The starting design was a 77-residue minibinder that laid two helices against a largely helical target, a DUF2383 domain-containing protein from Christiangramia.

Target sequence: MVTPYLLLTRLYRLEACNDKIMSRYKLLNQAGDSRKSVCNERLEVRKKIRTELTQSIHKVRNDNCTEAEKPLLYIISSSVRGSFFMRYLFLNKDWRALQSFERHNLHLYYEALYTPDASRKIIDLLLRQKERIEDYLQED

Starting design: GEEDQRIIQRRLENLQRMARRLERLQAQLAAIVRAGDDSEEADREFRRLARQHAGLDAEFMRLARELFIFIREVEAQ

Computed backbone of the complex, before any changes:
Amino acid sequence: MVTPYLLLTRLYRLEACNDKIMSRYKLLNQAGDSRKSVCNERLEVRKKIRTELTQSIHKVRNDNCTEAEKPLLYIISSSVRGSFFMRYLFLNKDWRALQSFERHNLHLYYEALYTPDASRKIIDLLLRQKERIEDYLQED
Amino acid sequence: GEEDQRIIQRRLENLQRMARRLERLQAQLAAIVRAGDDSEEADREFRRLARQHAGLDAEFMRLARELFIFIREVEAQ
Repeated sequence: MVTPYLLLTRLYRLEACNDKIMSRYKLLNQAGDSRKSVCNERLEVRKKIRTELTQSIHKVRNDNCTEAEKPLLYIISSSVRGSFFMRYLFLNKDWRALQSFERHNLHLYYEALYTPDASRKIIDLLLRQKERIEDYLQED
Repeated sequence: GEEDQRIIQRRLENLQRMARRLERLQAQLAAIVRAGDDSEEADREFRRLARQHAGLDAEFMRLARELFIFIREVEAQ
């Protein structure tokens, strides 16, 4: 049987990327950036996405992984977050750099959508999330 | 059996040690960025640490995948 390893790794990356994007919009908002209203709107979208990703990760683990596998999956989650942090270190703190990072996030969605054996429910969720992000980015 | 569980535990512990090493490398890289030093020496050190991090991360992910497969094999017995 195909393992959920690849799916979970890709979902962890989406979760980590979402957290960093939220952190950046929070920083821009606190700095009094002229786009404060847009930052708040995008933060609300990202909060909903964050909850959905966390719930999906929990469901995939609970449905497809045994208790013996869970300690390993937690270690992997931590490492995936750290690896994503590396990419973040090269980002400027300004608006333009954050928009470029948003486009990288869309690429991660593309990769996750092509994960073999992902359930229809997860594919539909990821498509809706990707579309919501694309919609607000086109408003620029 | 019991030997398989000892192997799994040892490999988990090794992965945890590698994850802590990755965290330390990330902290060093972050410190260079925060310092804002744009000298050639700072850039060389950043690239050196980034390469170390990339290599260790790749090895971590490979070993993690192998352990996941091993756990599945043990459980299938």

The binder's first helix touched target P71, L72, I75, G82 and M86. Its second helix made most of the interface, running from target F90 past S83, S79 and I76 to Y5, E69 and T66. Nothing was measured in a laboratory: all structures and effects described here were computed. Each candidate was made from, and compared with, the best design so far, called the reference.

The first candidate combined L12M, F46Y and A64Y. Binder L12 had rested on target P71 and L72, F46 on target F90, and A64 on target I76. The combination was predicted to be severely damaging, and no reliable binding arrangement emerged. Tyrosine may have been too large for the alanine's space, although the three effects could not be separated.

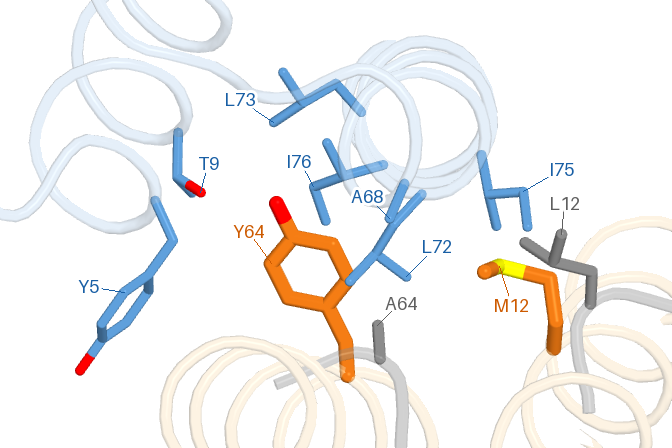
L12M and A64Y near target L72, I75 and I76, with old side chains in gray, new ones in orange and target residues in blue. Throughout, dashed lines are the polar contacts of just the one model drawn; some don't hold up in repeat predictions, and the text doesn't count them.

Next came L67F and E75K. Binder L67 had packed against target L72, while E75 hydrogen-bonded to target T66 and lay near the like-charged E69. This candidate was predicted to bind far more weakly and could not be placed confidently. Lysine might seem a natural partner for target E69, but any benefit was evidently absent or outweighed.

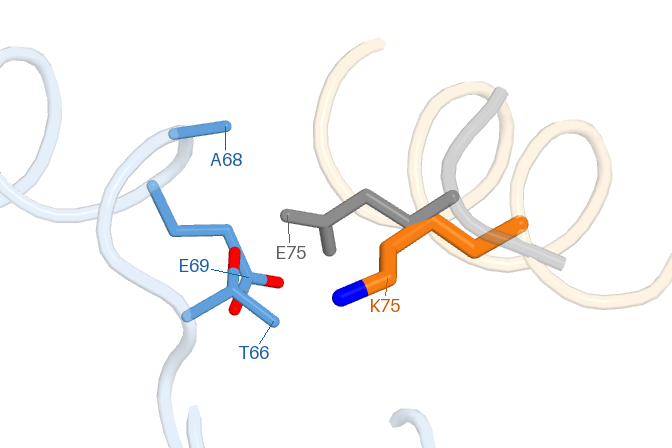
E75K beside target T66, A68 and E69.

L29A shortened a binder leucine that touched target M86. The replacement was predicted to be neutral. Alanine still reached M86, binder V33 and F46 picked up target L89, and binder D57 gained a hydrogen bond to target S79. These adjustments may have offset the lost bulk, but the reference stayed unchanged.

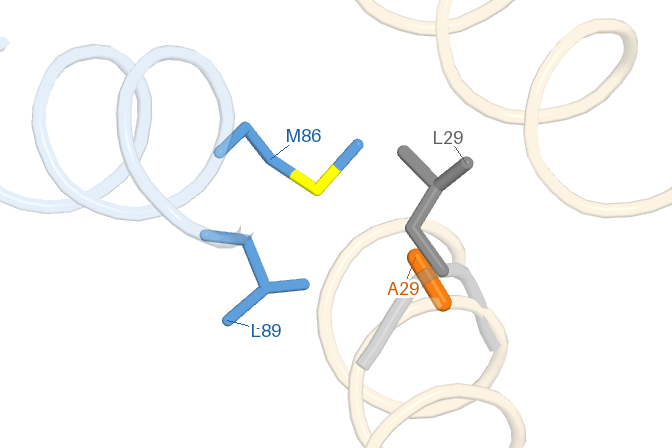
L29A with target M86 and L89.

L22F and H53F introduced two phenyl rings, where binder L22 had only grazed target S79 and H53 had lain against target S83 and M86. The pair was expected to reduce affinity, and its position on the target was uncertain. Crowding, or the loss of histidine's polarity beside a serine, could have been responsible.

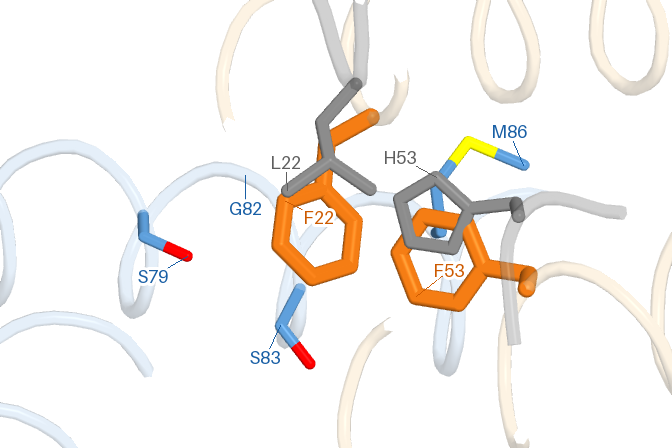
H53F and L22F near target S79, G82, S83 and M86.

Another candidate carried Q26M, R65Q and R72M. Binder Q26 had touched target G82 and M86, and R65 had packed on target Y5. Binder R72 had formed a salt bridge with target E69 and a hydrogen bond to the backbone of target N64. Together the replacements were predicted to be strongly deleterious, leaving no dependable model of the complex. Methionine could reproduce neither of R72's polar bonds, a plausible but unisolated cause.

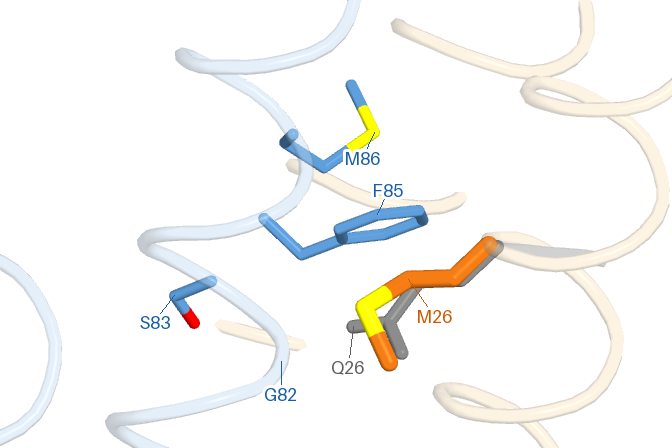
Q26M, laid onto the reference's pose, with target G82, S83, F85 and M86.

A30R, F68V and I71F were then tried together. Binder A30 had scarcely reached target L89, F68 had sat among target Y5, E69 and L72, and I71 had touched target A68 and E69. Much weaker binding was predicted, with no convincing placement. Valine would fill less of the space occupied by F68, though either enlarged residue might also have interfered.

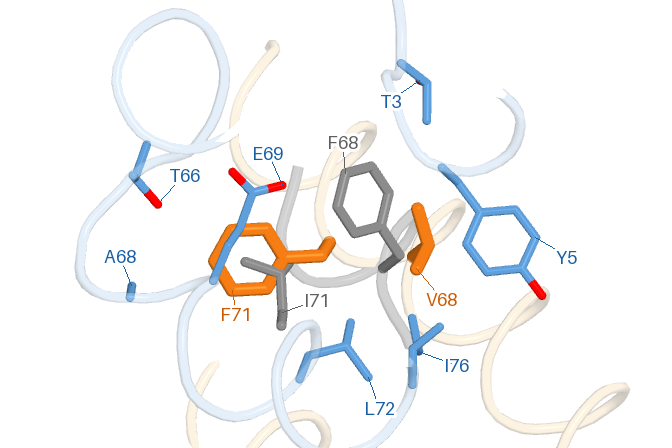
F68V and I71F near target Y5, A68, E69 and L72.

The next set was Q26R, D57F and F68W. Binder Q26 had lain on target G82 and M86, D57 had hydrogen-bonded to target S83, and F68 had contacted target Y5, E69 and L72. This candidate was predicted to bind more tightly and became the reference, carrying all three replacements forward. R26 rested on target G82, and F57 exchanged the hydrogen bond for packing on target S79, V80 and S83. W68 kept the old contacts, extended to target P4, L8, L73 and I76, and hydrogen-bonded to E69. Tryptophan's broad ring and NH donor appeared to suit a hydrophobic hollow edged by an acid, but the credit belonged to the set.

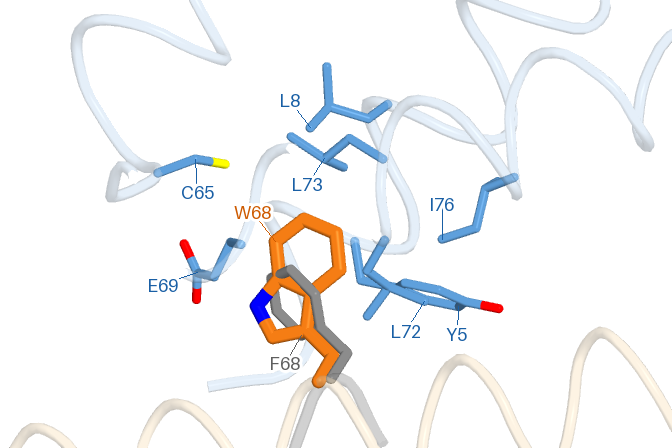
F68W among target Y5, L8, E69, L72, L73 and I76.

F46D put an acid in place of a binder ring that, in the new reference, leaned on target R87. It was predicted to be tolerated, without advantage, and was not kept. The aspartate found no lasting partner, and binder W68 lost touch with target L8. The ring had apparently contributed little.

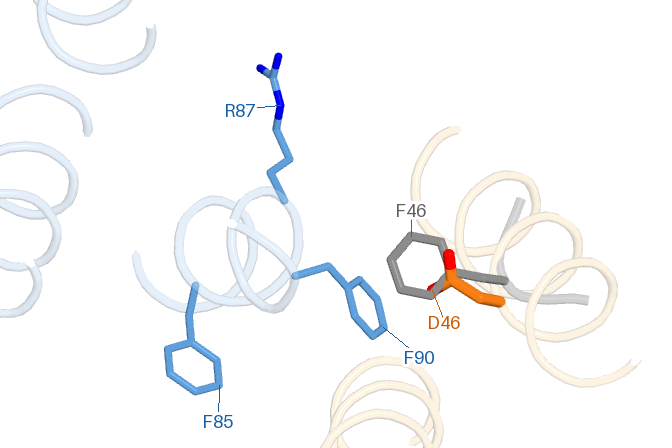
F46D near target F85, R87 and F90.

F46K was then paired with E75Q. Binder F46 had touched target R87, and E75 had bonded to target T66 close to E69. The pair was predicted to be beneficial, and both entered the reference. K46 packed on target F90, as did binder A50, while binder L29 gained target L89. Binder V33 and I71 lost target F90 and A68, respectively. Q75 preserved the hydrogen bond to T66 without placing a negative charge near E69. Relief of that repulsion was a reasonable explanation, although neither replacement was tested alone.

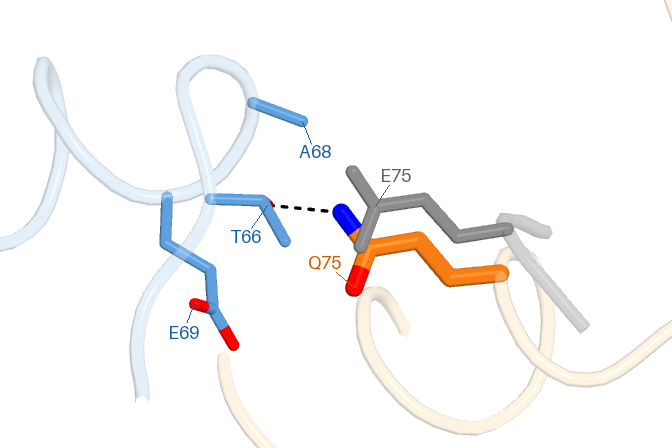
E75Q beside target T66, A68 and E69.

A64E lengthened the small binder residue facing target I76 and gave it a charge. This was expected to reduce affinity sharply. The glutamate packed on I76 and made hydrogen bonds to its backbone and to target S79, and binder L15 and V33 gained contacts. However, binder R26 lost target M86, and binder L29 and K46 lost target F90. Accommodating the longer side chain seemed to have disturbed packing farther along the helices.

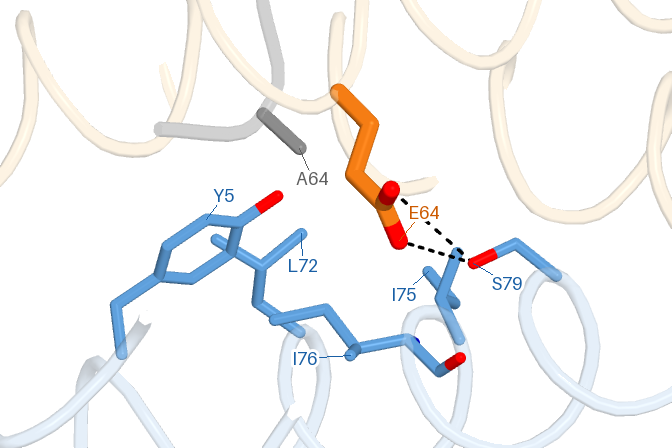
A64E with target L72, I75, I76 and S79.

A64M offered the same site, against target I76, a long nonpolar side chain. It too was predicted to be severely damaging. Methionine reached target Y5, L72, I75 and I76, but binder L29, F60 and M61 lost target F90, I76 and V80, respectively. Since charged and nonpolar replacements both fared badly, as had the set containing tyrosine, size was the likely problem. Alanine probably let the helices lie close together.

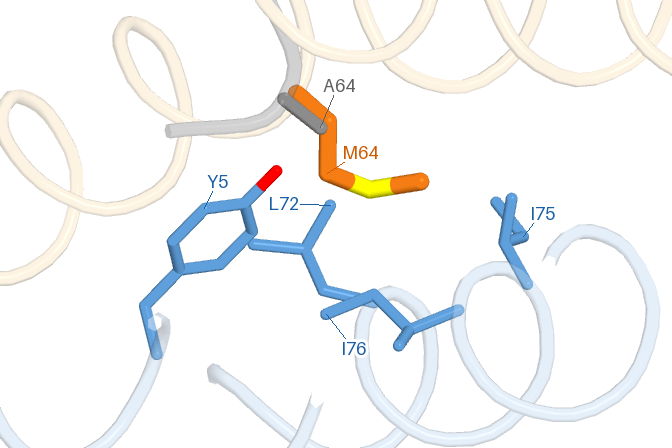
A64M with target Y5, L72, I75 and I76.

L29I and R65Q altered a binder leucine now touching target M86, L89 and F90, and an arginine lying on target Y5. The predicted effect was neutral, so the reference stood. Both new residues kept their partners, suggesting that neither the leucine's exact shape nor the arginine's charge was essential. This also made R65Q a less likely culprit in its earlier combination.

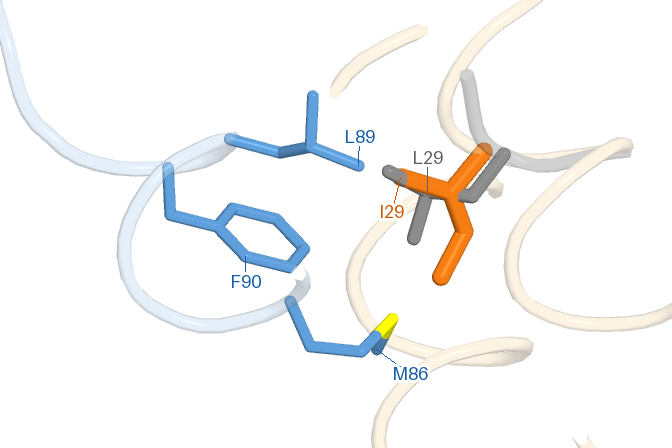
L29I against target M86, L89 and F90.

L29F and L67Q changed the same leucine, on target M86, L89 and F90, along with the binder leucine on target L72. They were predicted to be tolerated but brought no gain and were left behind. Both retained those contacts, while binder L12 lost target L72 and binder R26 lost target G82. Position 29 evidently had room for varied nonpolar shapes.

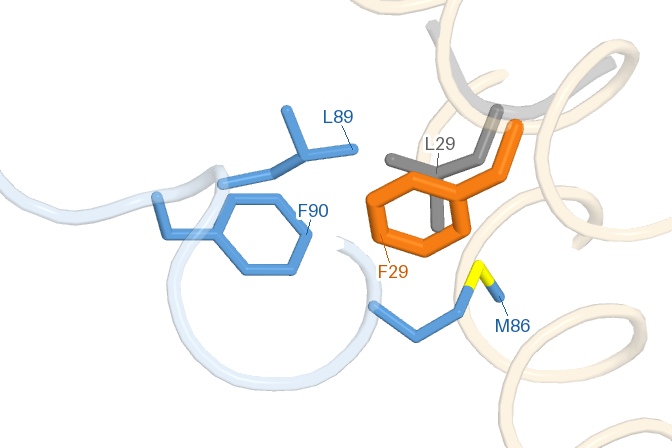
L29F against target M86, L89 and F90.

L67G removed the binder side chain resting on target L72 altogether. Predicted binding was essentially unchanged, and the reference kept its leucine. Glycine hardly touched L72, so that contact appeared dispensable, perhaps because binder L12 and W68 also covered this target residue.

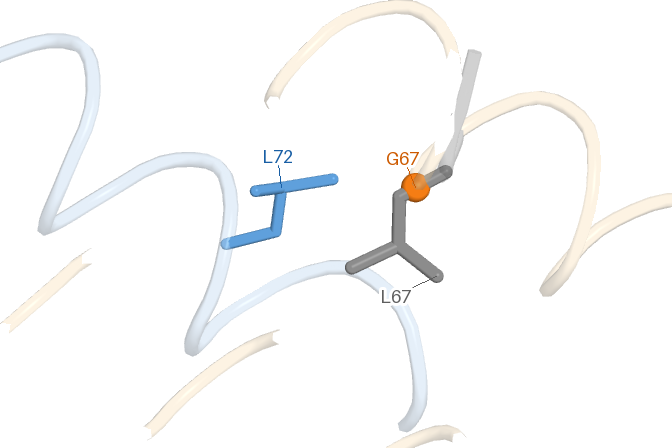
L67G beside target L72.

L12P placed proline in the binder's first helix, where leucine had packed on target P71 and L72. The candidate was predicted to bind more weakly. Proline lost both contacts and only brushed target I75, although binder V33 gained target L89. Lost packing and proline's tendency to disrupt helices could both have contributed.

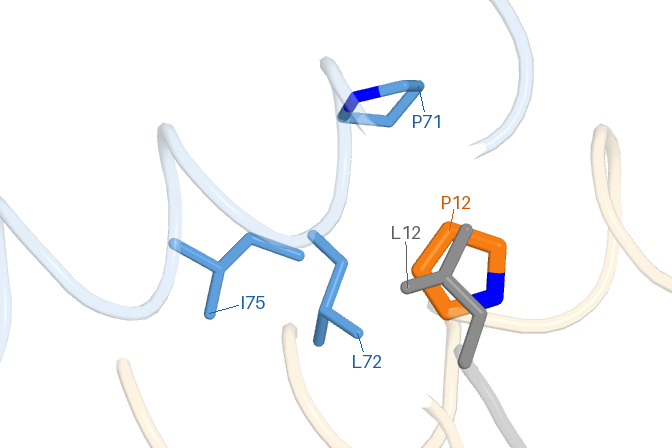
L12P near target P71, L72 and I75.

L22M exchanged a binder leucine that barely reached target S79 for a more flexible, unbranched residue. The replacement was expected to enhance affinity and was adopted into the reference. Methionine also made only glancing contact with S79, so the contacts did not explain the gain.

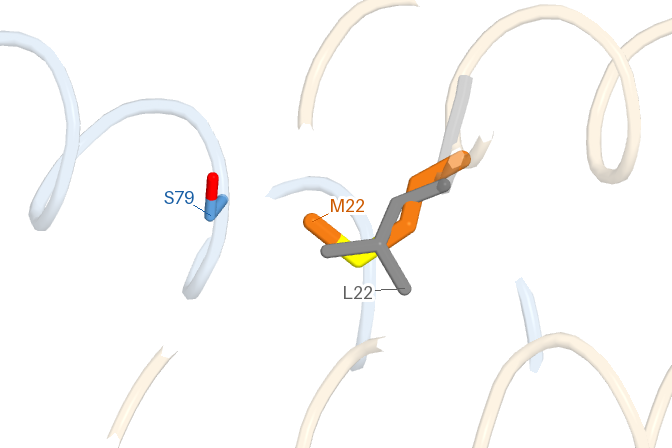
L22M near target S79.

R26M was combined with F60W. Binder R26 had spread over target G82, F85 and M86, and F60 over target I75, I76 and S79. The pair was predicted to be highly deleterious, and no trustworthy arrangement was found. Tryptophan may have crowded the region one helical turn from binder A64. Yet both candidates with methionine at position 26 had fared poorly, so that replacement remained suspect too.

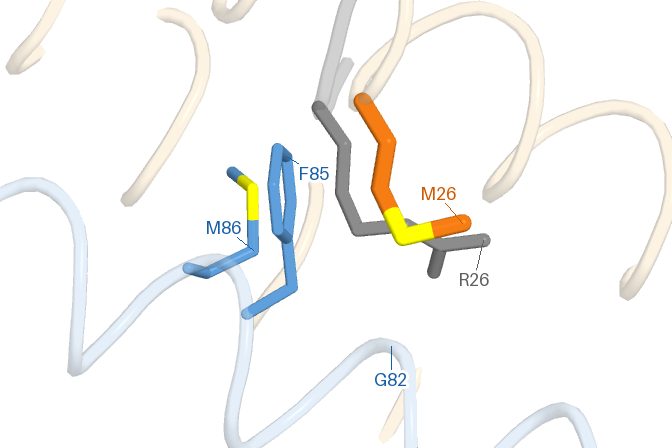
R26M with target G82, F85 and M86.

A50G and F60L made two binder residues smaller. A50 had touched target F90, and F60 had contacted target I75, I76 and S79. The pair was predicted to be advantageous and became the reference. G50 only skimmed target M86 and F90, while L60 packed on target I75, joined by binder L15. Less bulk may have let the helices settle better, though the contacts offered no clear explanation and neither replacement was isolated.

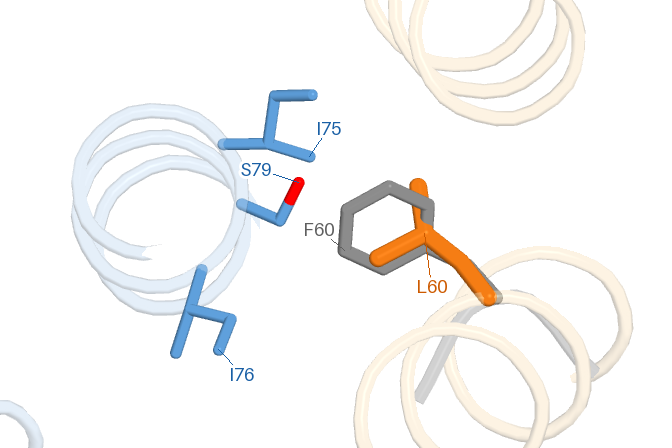
F60L with target I75, I76 and S79.

This was the best design overall, carrying L22M, Q26R, F46K, A50G, D57F, F60L, F68W and E75Q. It was predicted to bind far more tightly than the starting design, with a confidently modelled interface.

Final design: GEEDQRIIQRRLENLQRMARRMERLRAQLAAIVRAGDDSEEADREKRRLGRQHAGLFAELMRLARELWIFIREVQAQ

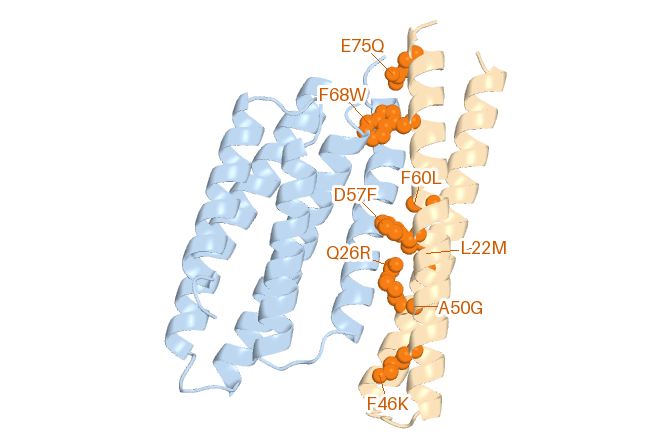
The whole final complex, with the target in pale blue, the binder in pale orange and side chains that differ from the start as orange spheres.

For this target, the predictions favored nonpolar packing along the helical face from L72 to F90, with bulk placed selectively. The best design put tryptophan at binder position 68, among target Y5, L8, L72, L73 and I76, and phenylalanine at 57, over target S79, V80 and S83. It had leucine at 60 against target I75, and arginine at 26 across target G82, F85 and M86. All of these arrived in combinations, leaving their individual worth uncertain. Single replacements gave firmer support to alanine at 64, methionine over leucine at 22, and leucine over proline at 12.

Near target E69 and T66, the favored binder kept arginine at 72 for the salt bridge and an uncharged hydrogen-bonding glutamine at 75. Binder position 29 accepted several nonpolar sizes, and positions 46, 65 and 67 allowed some latitude. The predictions argued most clearly against enlarging position 64 or putting proline at 12, and more tentatively against shrinking 68, enlarging 60, or placing methionine at 26 or 72.